Engineer: An asparagine stands out at this site, a polar side chain in a loop just ahead of two isoleucines. It belongs to the phosphoribosylformylglycinamidine synthase subunit PurS from a Chloroflexota bacterium, and we have a 64-residue minibinder against it.

Target: MVDYYCCFIGGNIIDTWTYCSNVNFFVWKLTLKAKIYISLKPTVSDPEGITIRGALHKLGFDNVKDVRAGKFIELDVEDGEESEINQQVTEMCQKLLSNPIIEDFNFEIQNT

Starting binder: FLERAEALIRAGRYKEAKKYADEMYEEVSGAARAGDISDDEYSEFMQIYKYYDSYIRILIVLNQ

Predicted starting complex, target first:
Amino acid sequence: MVDYYCCFIGGNIIDTWTYCSNVNFFVWKLTLKAKIYISLKPTVSDPEGITIRGALHKLGFDNVKDVRAGKFIELDVEDGEESEINQQVTEMCQKLLSNPIIEDFNFEIQNT
Amino acid sequence: FLERAEALIRAGRYKEAKKYADEMYEEVSGAARAGDISDDEYSEFMQIYKYYDSYIRILIVLNQ
């Protein structure tokens, strides 16, 4: 009686919440997170980085030698074979997310 | 640079706009290495190139 009533009021005790979670949220597919880091090639001058370095020196951080600014892109993709997802993210970077003339990319796939 | 790239974009000629932008990057980067343009001129061009390159690449995909 109390367990049933607690479920309806939302003052639920652990047992009812755990049961509802197990039944209602069992998921066959998960999403994976791809963290994509896009940076200028080392041979490409980075005026933003040069400006940031100058500002850091003015703030008193004179030990900063180099600053490179880049892009961070985060994707949620449907779970699947890791090798297939790696290939898909590589194609995304090559075809759209990076400019191969001036940029390099790397990424990490997070299972959890 | 801006006038021609924008004209190609307005005409829907996105791949041509991309090709033009990349050719200008090669010319400007070569001039910067040779010392034919100032650091300020190179900086201004790079800001514009990075913006338009990203924009044009998206437009190419959306309109294929």

How do they meet?

Analyst: Every structure and binding effect here comes from computation, not experiment. The asparagine is target N99, which hydrogen-bonds to binder Y49 and D53 on helix 3. That helix also meets target S45, P47 and L96, while helix 2 covers target I101 and I102.

Engineer: Take E26Y with S29A, on helix 2. E26 grazes target I101, and S29 has no steady contact. Which binds more tightly, this variant or the starting design?

Analyst: The variant, by prediction, so it becomes the reference, our best design so far. Y26 packs on target I101, and binder Y42 gains a hydrogen bond to the target's S45 backbone. Removing a charge beside an isoleucine may help, though A29, still without contact, could contribute.

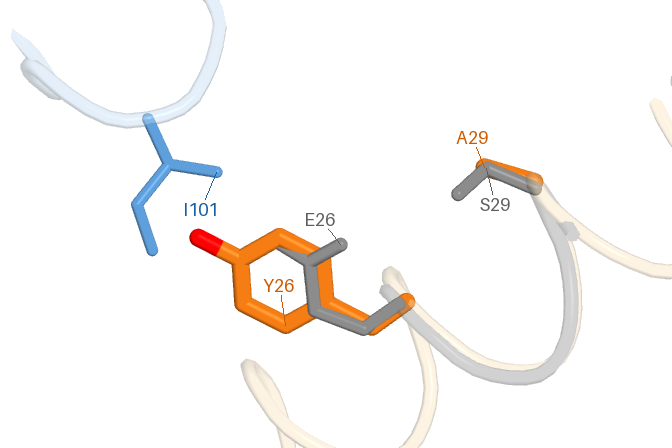
E26Y and S29A near target I101, with old side chains gray, new ones orange and target residues blue. Here and below, any dashes link polar atoms that lie close in one sampled model; a bond that most other predictions lack is treated as absent in the text.

Engineer: S43, on helix 3, rests on target P47. If the binder carried S43A, would binding get stronger?

Analyst: Yes, it is predicted to, and the swap stays. Alanine keeps that contact. Its methyl probably suits the nonpolar proline ring better than a hydroxyl does, and it favors helices.

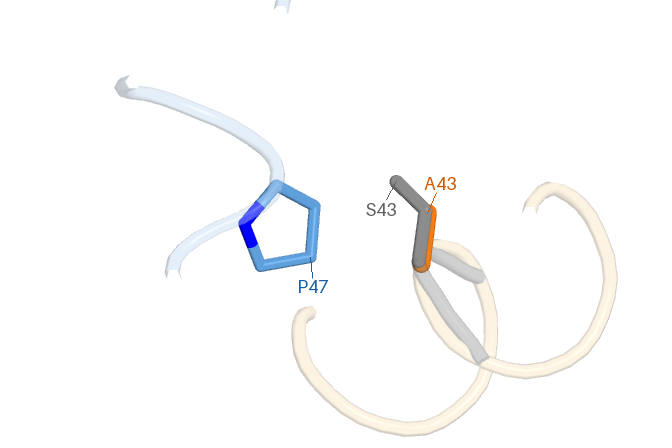
S43A beside target P47.

Engineer: What would you anticipate from K50R with I58W? K50 brushes target E48 and I102, and I58 brushes target L96.

Analyst: A large predicted decline. Yet R50 packs on target L40 and I102 and forms a salt bridge with E103. W58 packs on target L96, while binder R57 loses its packing there. The tryptophan may crowd out its neighbor, but neither swap is isolated.

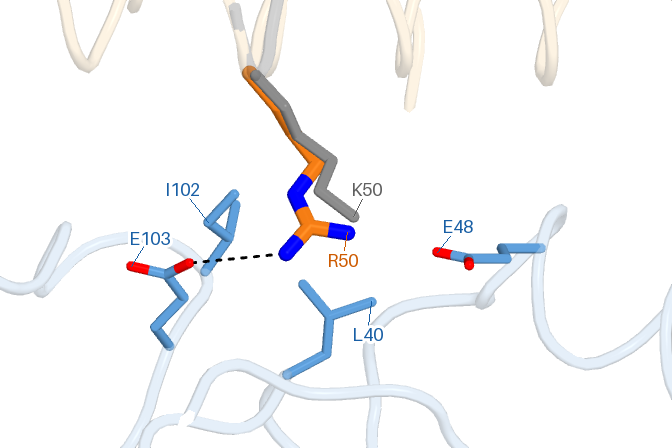
K50R among target L40, E48, I102 and E103.

Engineer: Compare K18Q, D22N and Q47Y together with the reference. K18 skims target N99 and I101, D22 packs on I101, and Q47 has no steady partner. Which is tighter?

Analyst: Neither; the predictions look equivalent, so the reference stands. N22 still packs on target I101, while Q18 and Y47 make no lasting contact. That packing apparently needs no charge.

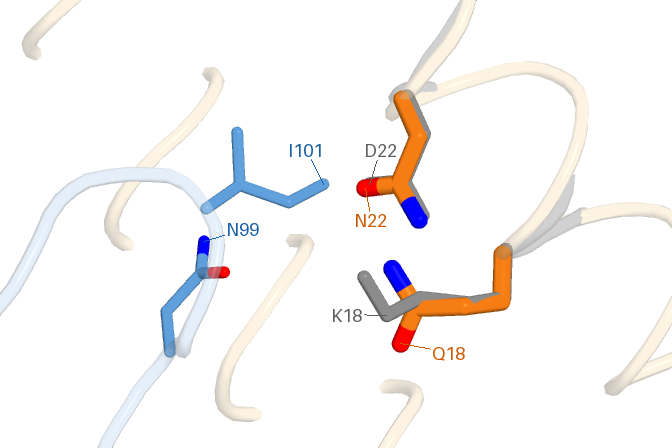
D22N and K18Q near target N99 and I101.

Engineer: Y26 packs on target I101, Y42 holds target S45 and P47, and Y49 bonds to target N99 and lies against I102. Would Y26H, Y42H and Y49M strengthen binding?

Analyst: No, the prediction is far weaker, with no reliable bound arrangement. Methionine cannot replace the hydroxyl of Y49, and histidines offer less nonpolar surface, but the blame cannot be divided.

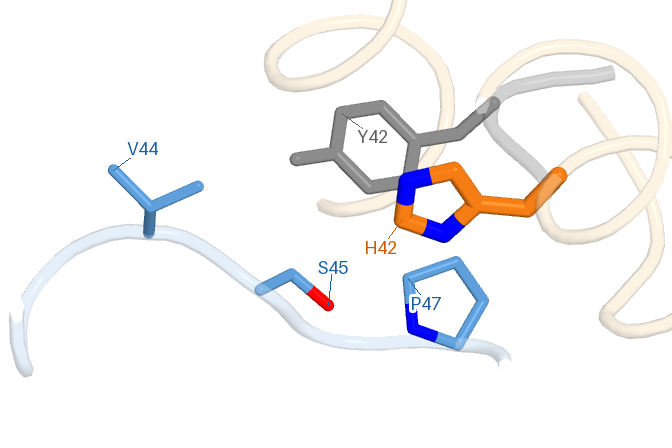
Y42H near target V44, S45 and P47.

Engineer: What would you expect from Q47Y, K50Q and S54P, all on helix 3? Only K50 reaches the target, lightly, at E48 and I102.

Analyst: A predicted improvement, and all three carry forward. Y47 now packs on target P47 and E48 and bonds to the E48 backbone. Q50 grazes target L40 and I102, and P54 grazes K71. Y47 made no steady contact before, so its new companions may help position it, although proline usually strains a helix.

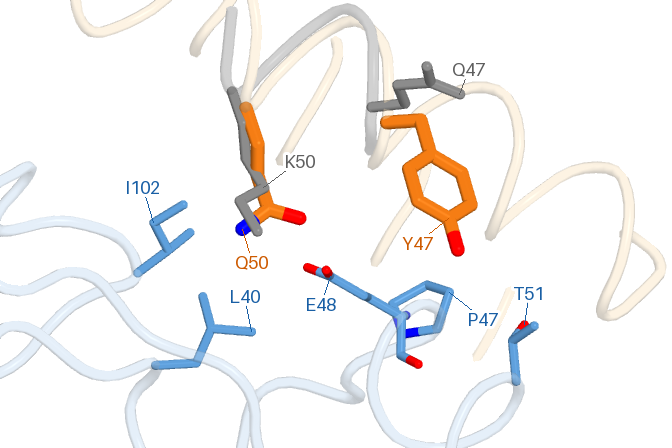
Q47Y and K50Q with target L40, P47, E48, T51 and I102.

Engineer: Y25 covers target I101 and I102, and Q50 lightly meets L40 and I102. Does Y25A with Q50E bind more tightly, or the reference?

Analyst: The reference, by a wide predicted margin. The variant has no dependable placement. Losing the ring could uncover the isoleucines, and glutamate brings charge near nonpolar and acidic target residues. Either might hurt.

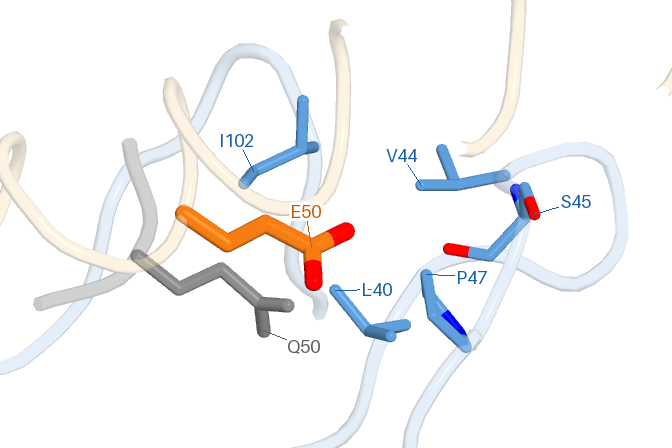
Q50E near target L40, V44, S45, P47 and I102.

Engineer: Would Y25H with Y47R strengthen binding? Y25 spans the isoleucines, and Y47 holds target P47 and E48.

Analyst: No, modelled binding weakens sharply. H25 keeps only target I102, and R47 only P47. Binder Q50 gains contacts with target L40 and S45, but Y26 leaves I101, and Y42 loses its S45 bond and P47 packing. The interface seems to shift without those tyrosines.

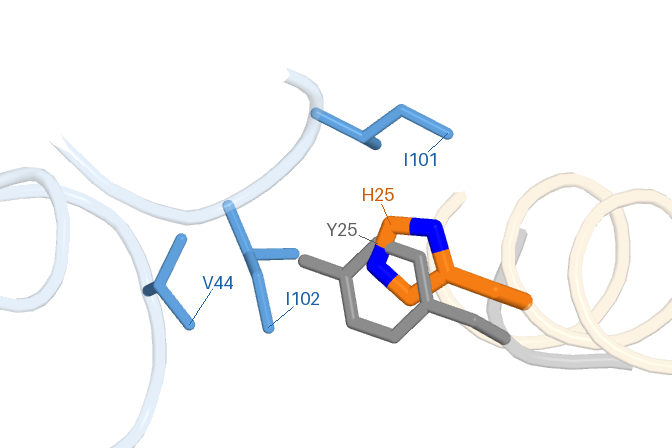
Y25H beside target V44, I101 and I102.

Engineer: What do you anticipate from Y42M alone? Y42 packs on target S45 and P47 and bonds to the S45 backbone.

Analyst: A predicted decline. M42 only skims target S45. Binder A43 loses target P47 and Y47 loses its E48 packing, though Q50 gains packing on L40. The rigid ring and its hydrogen bond probably steady this end of the interface.

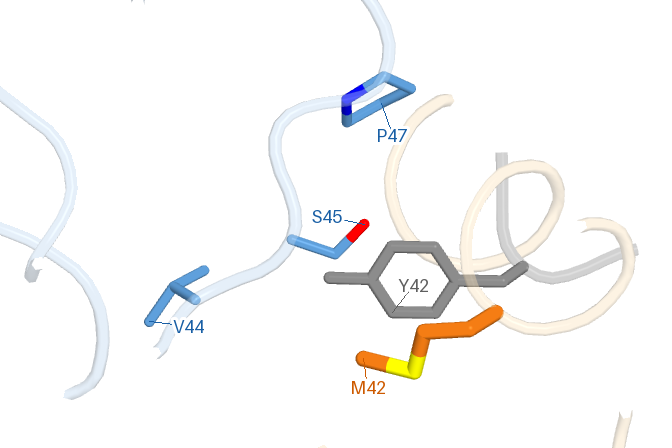
Y42M near target V44, S45 and P47.

Engineer: Compare Y25D, which replaces the ring on target I101 and I102, with the reference. Which is tighter?

Analyst: The reference is predicted to be much tighter, and the variant finds no convincing fit. A short, charged aspartate is probably a poor cover for two hydrophobic side chains.

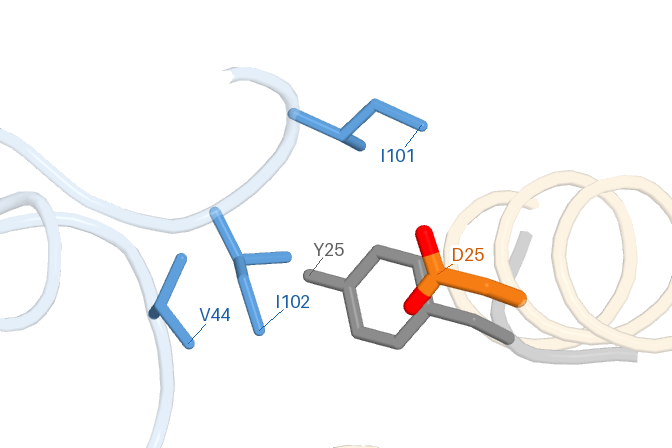
Y25D near target V44, I101 and I102.

Engineer: D22 meets target I101, Y42 bonds to the target backbone at S45, and Y47 does so at E48. Would D22L, Y42Q and Y47F strengthen binding?

Analyst: No, it is expected to weaken greatly, and the bound arrangement becomes uncertain. Losing Y42 already hurts on its own, and phenylalanine lacks the hydroxyl of Y47. The part played by L22 is unknown.

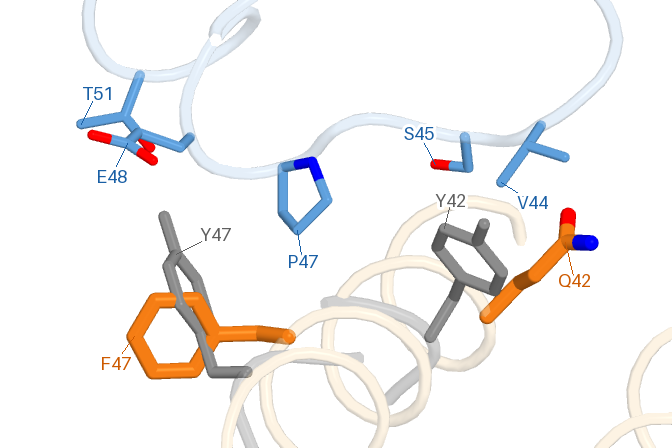
Y47F and Y42Q with target V44, S45, P47, E48 and T51.

Engineer: What would you expect from Y25F, at the tyrosine on target I101 and I102?

Analyst: Essentially no predicted change, so Y25 stays. Phenylalanine packs on both isoleucines, suggesting that the ring does the work and the hydroxyl is dispensable.

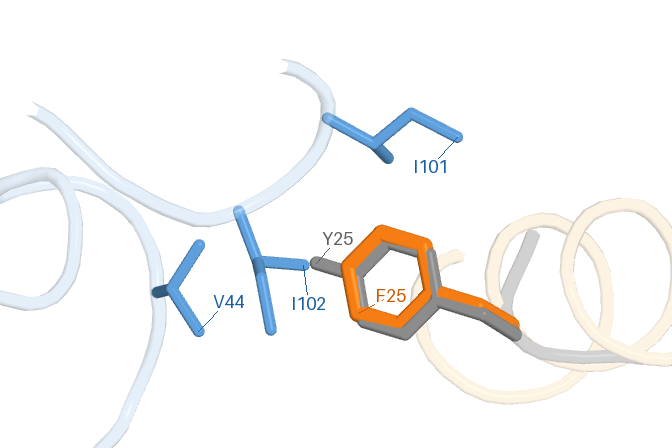
Y25F beside target V44, I101 and I102.

Engineer: Y26 also leans on target I101. Which is tighter, Y26I or the reference?

Analyst: Neither, as modelled, and we keep Y26. I26 has no steady target contact, so the tyrosine's packing seems to add little.

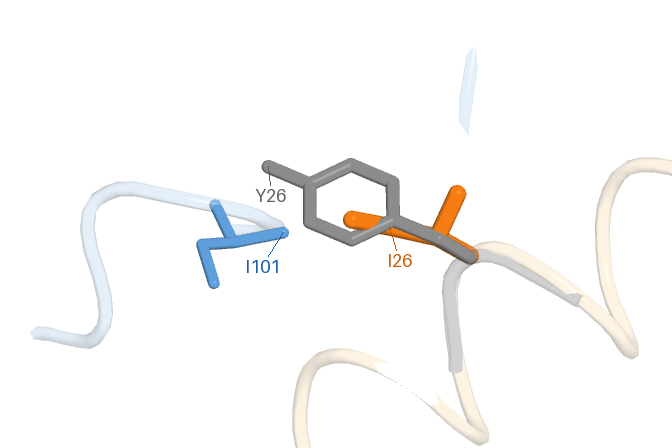
Y26I near target I101.

Engineer: R57 packs on target L96 and N99 and bonds to the L96 and S98 backbones, close to the like-charged K71. D22 meets target I101, and I58 grazes L96. Would D22E, R57K and I58R strengthen binding?

Analyst: No, computed binding falls steeply. E22 and R58 keep their predecessors' contacts. K57 retains the target L96 packing and S98 bond but loses the L96 bond and N99 packing. Arginine's broad, branched tip may bridge this stretch better, though the other swaps could share the blame.

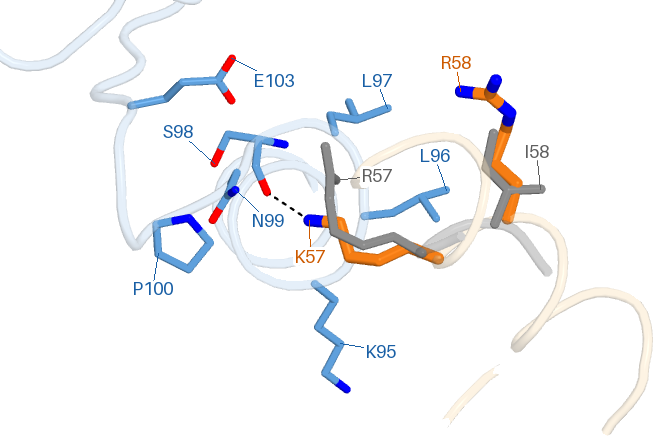
R57K and I58R beside target residues K95 through P100 and E103.

Engineer: What would you anticipate from R33E on helix 2 with I48K and L59Q on helix 3? None of the old residues steadily touches the target.

Analyst: An improvement in the prediction, making this the reference. The new residues make no steady contact either, so the interface contacts do not explain it. An effect on the binder's own fold or surface is possible.

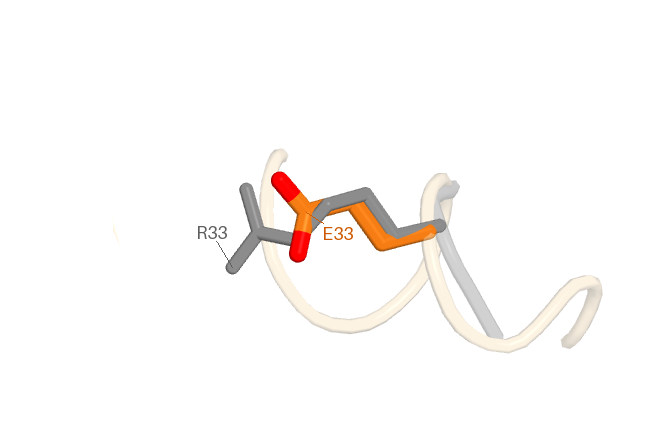
R33E, with no target residue close enough to draw.

Engineer: Compare K18R, Y25V and P54N with the reference. K18 is now clear of the target, Y25 covers the isoleucines, and P54 brushes target K71. Which is tighter?

Analyst: The reference, by far, in the prediction. V25 hardly reaches target I101 and I102, R18 and N54 have no steady partners, and binder Y47 loses its packing on target P47. Valine is hydrophobic but probably too short, though it is not isolated here.

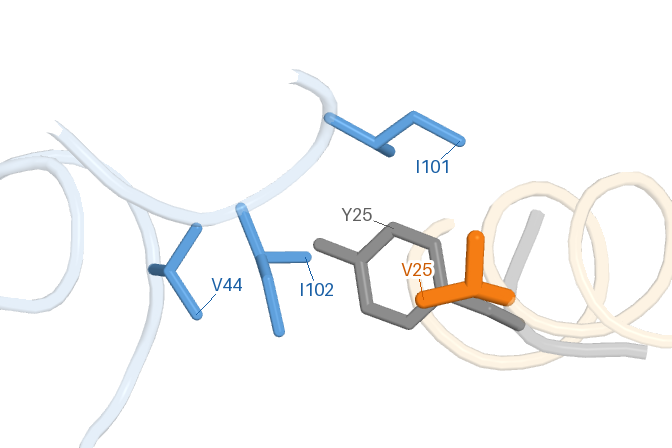
Y25V near target V44, I101 and I102.

Engineer: A43 sits on target P47, and P54 skims K71. Would A43F with P54T strengthen binding?

Analyst: No, it is predicted to weaken greatly. F43 reaches target P47 and I50, and T54 still skims K71. But binder Y42 loses target P47, and Y47 loses its E48 bond. The bulky ring may displace both tyrosines, or the proline may be missed.

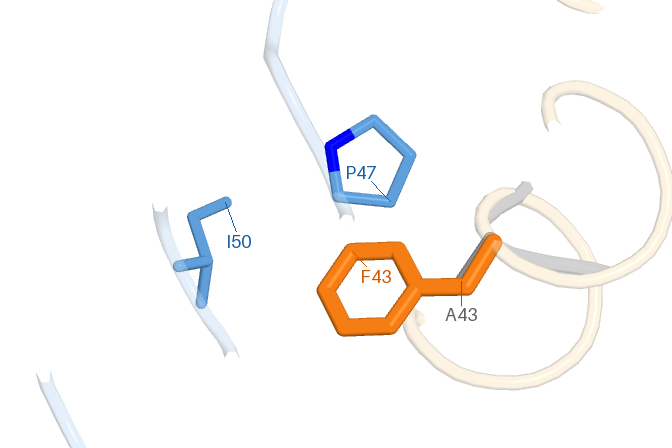
A43F with target P47 and I50.

Engineer: What do you expect from E33A, Y47K and Q50R? E33 has no contact, Y47 holds target P47 and E48, and Q50 grazes L40 and I102.

Analyst: Essentially no change in modelled binding, so none is kept. A33 and K47 lack steady contacts, while R50 packs on target L40 and forms a salt bridge with D46. That may offset losing Y47, and it suggests arginine at 50 is not harmful in every setting.

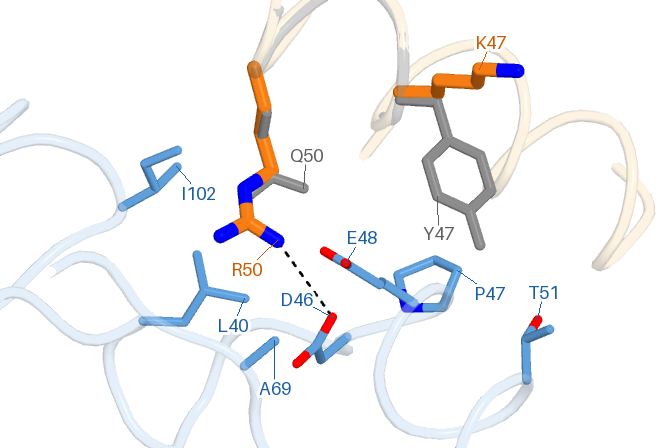
Q50R and Y47K near target L40, D46, P47, E48 and I102.

Engineer: Which is tighter, the reference with Y26 on target I101, or Y26L?

Analyst: Neither; they are predicted to be equivalent, and Y26 remains. Leucine, like isoleucine, makes no steady contact, which again suggests this ring is optional.

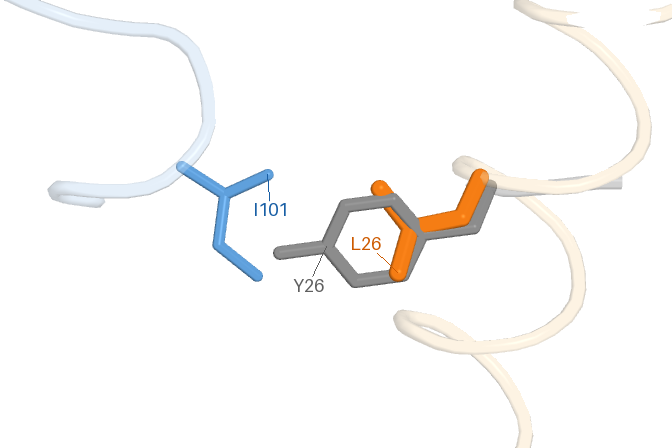
Y26L near target I101.

Engineer: Which design comes out best overall?

Analyst: The one carrying E26Y, S29A, R33E, S43A, Q47Y, I48K, K50Q, S54P and L59Q. It is predicted to bind far better than the start, with a confidently modelled interface.

Final binder: FLERAEALIRAGRYKEAKKYADEMYYEVAGAAEAGDISDDEYAEFMYKYQYYDPYIRIQIVLNQ

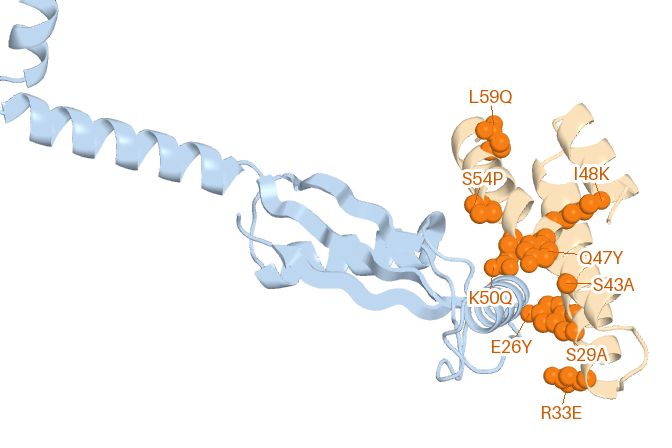
The final complex, with the target pale blue, the binder pale orange and side chains that differ from the start as orange spheres.

Engineer: So what does this target want from a binder?

Analyst: The predictions favor tyrosine or phenylalanine at binder position 25, covering target I101 and I102, while 26 also accepts leucine or isoleucine. Around target S45 and P47, they favor tyrosine at 42 and a small alanine at 43. Tyrosine at 47 can reach the target's E48 backbone, but seems replaceable when arginine occupies 50.

Around target N99, the best design keeps hydrogen bonds from binder Y49 and D53, plus R57 bonding to the nearby backbone, though none was varied alone. The predictions argue against small or charged residues at 25 and against losing Y42. Less certainly, they disfavor bulk at 43 or 58, where new contacts came with the loss of established ones.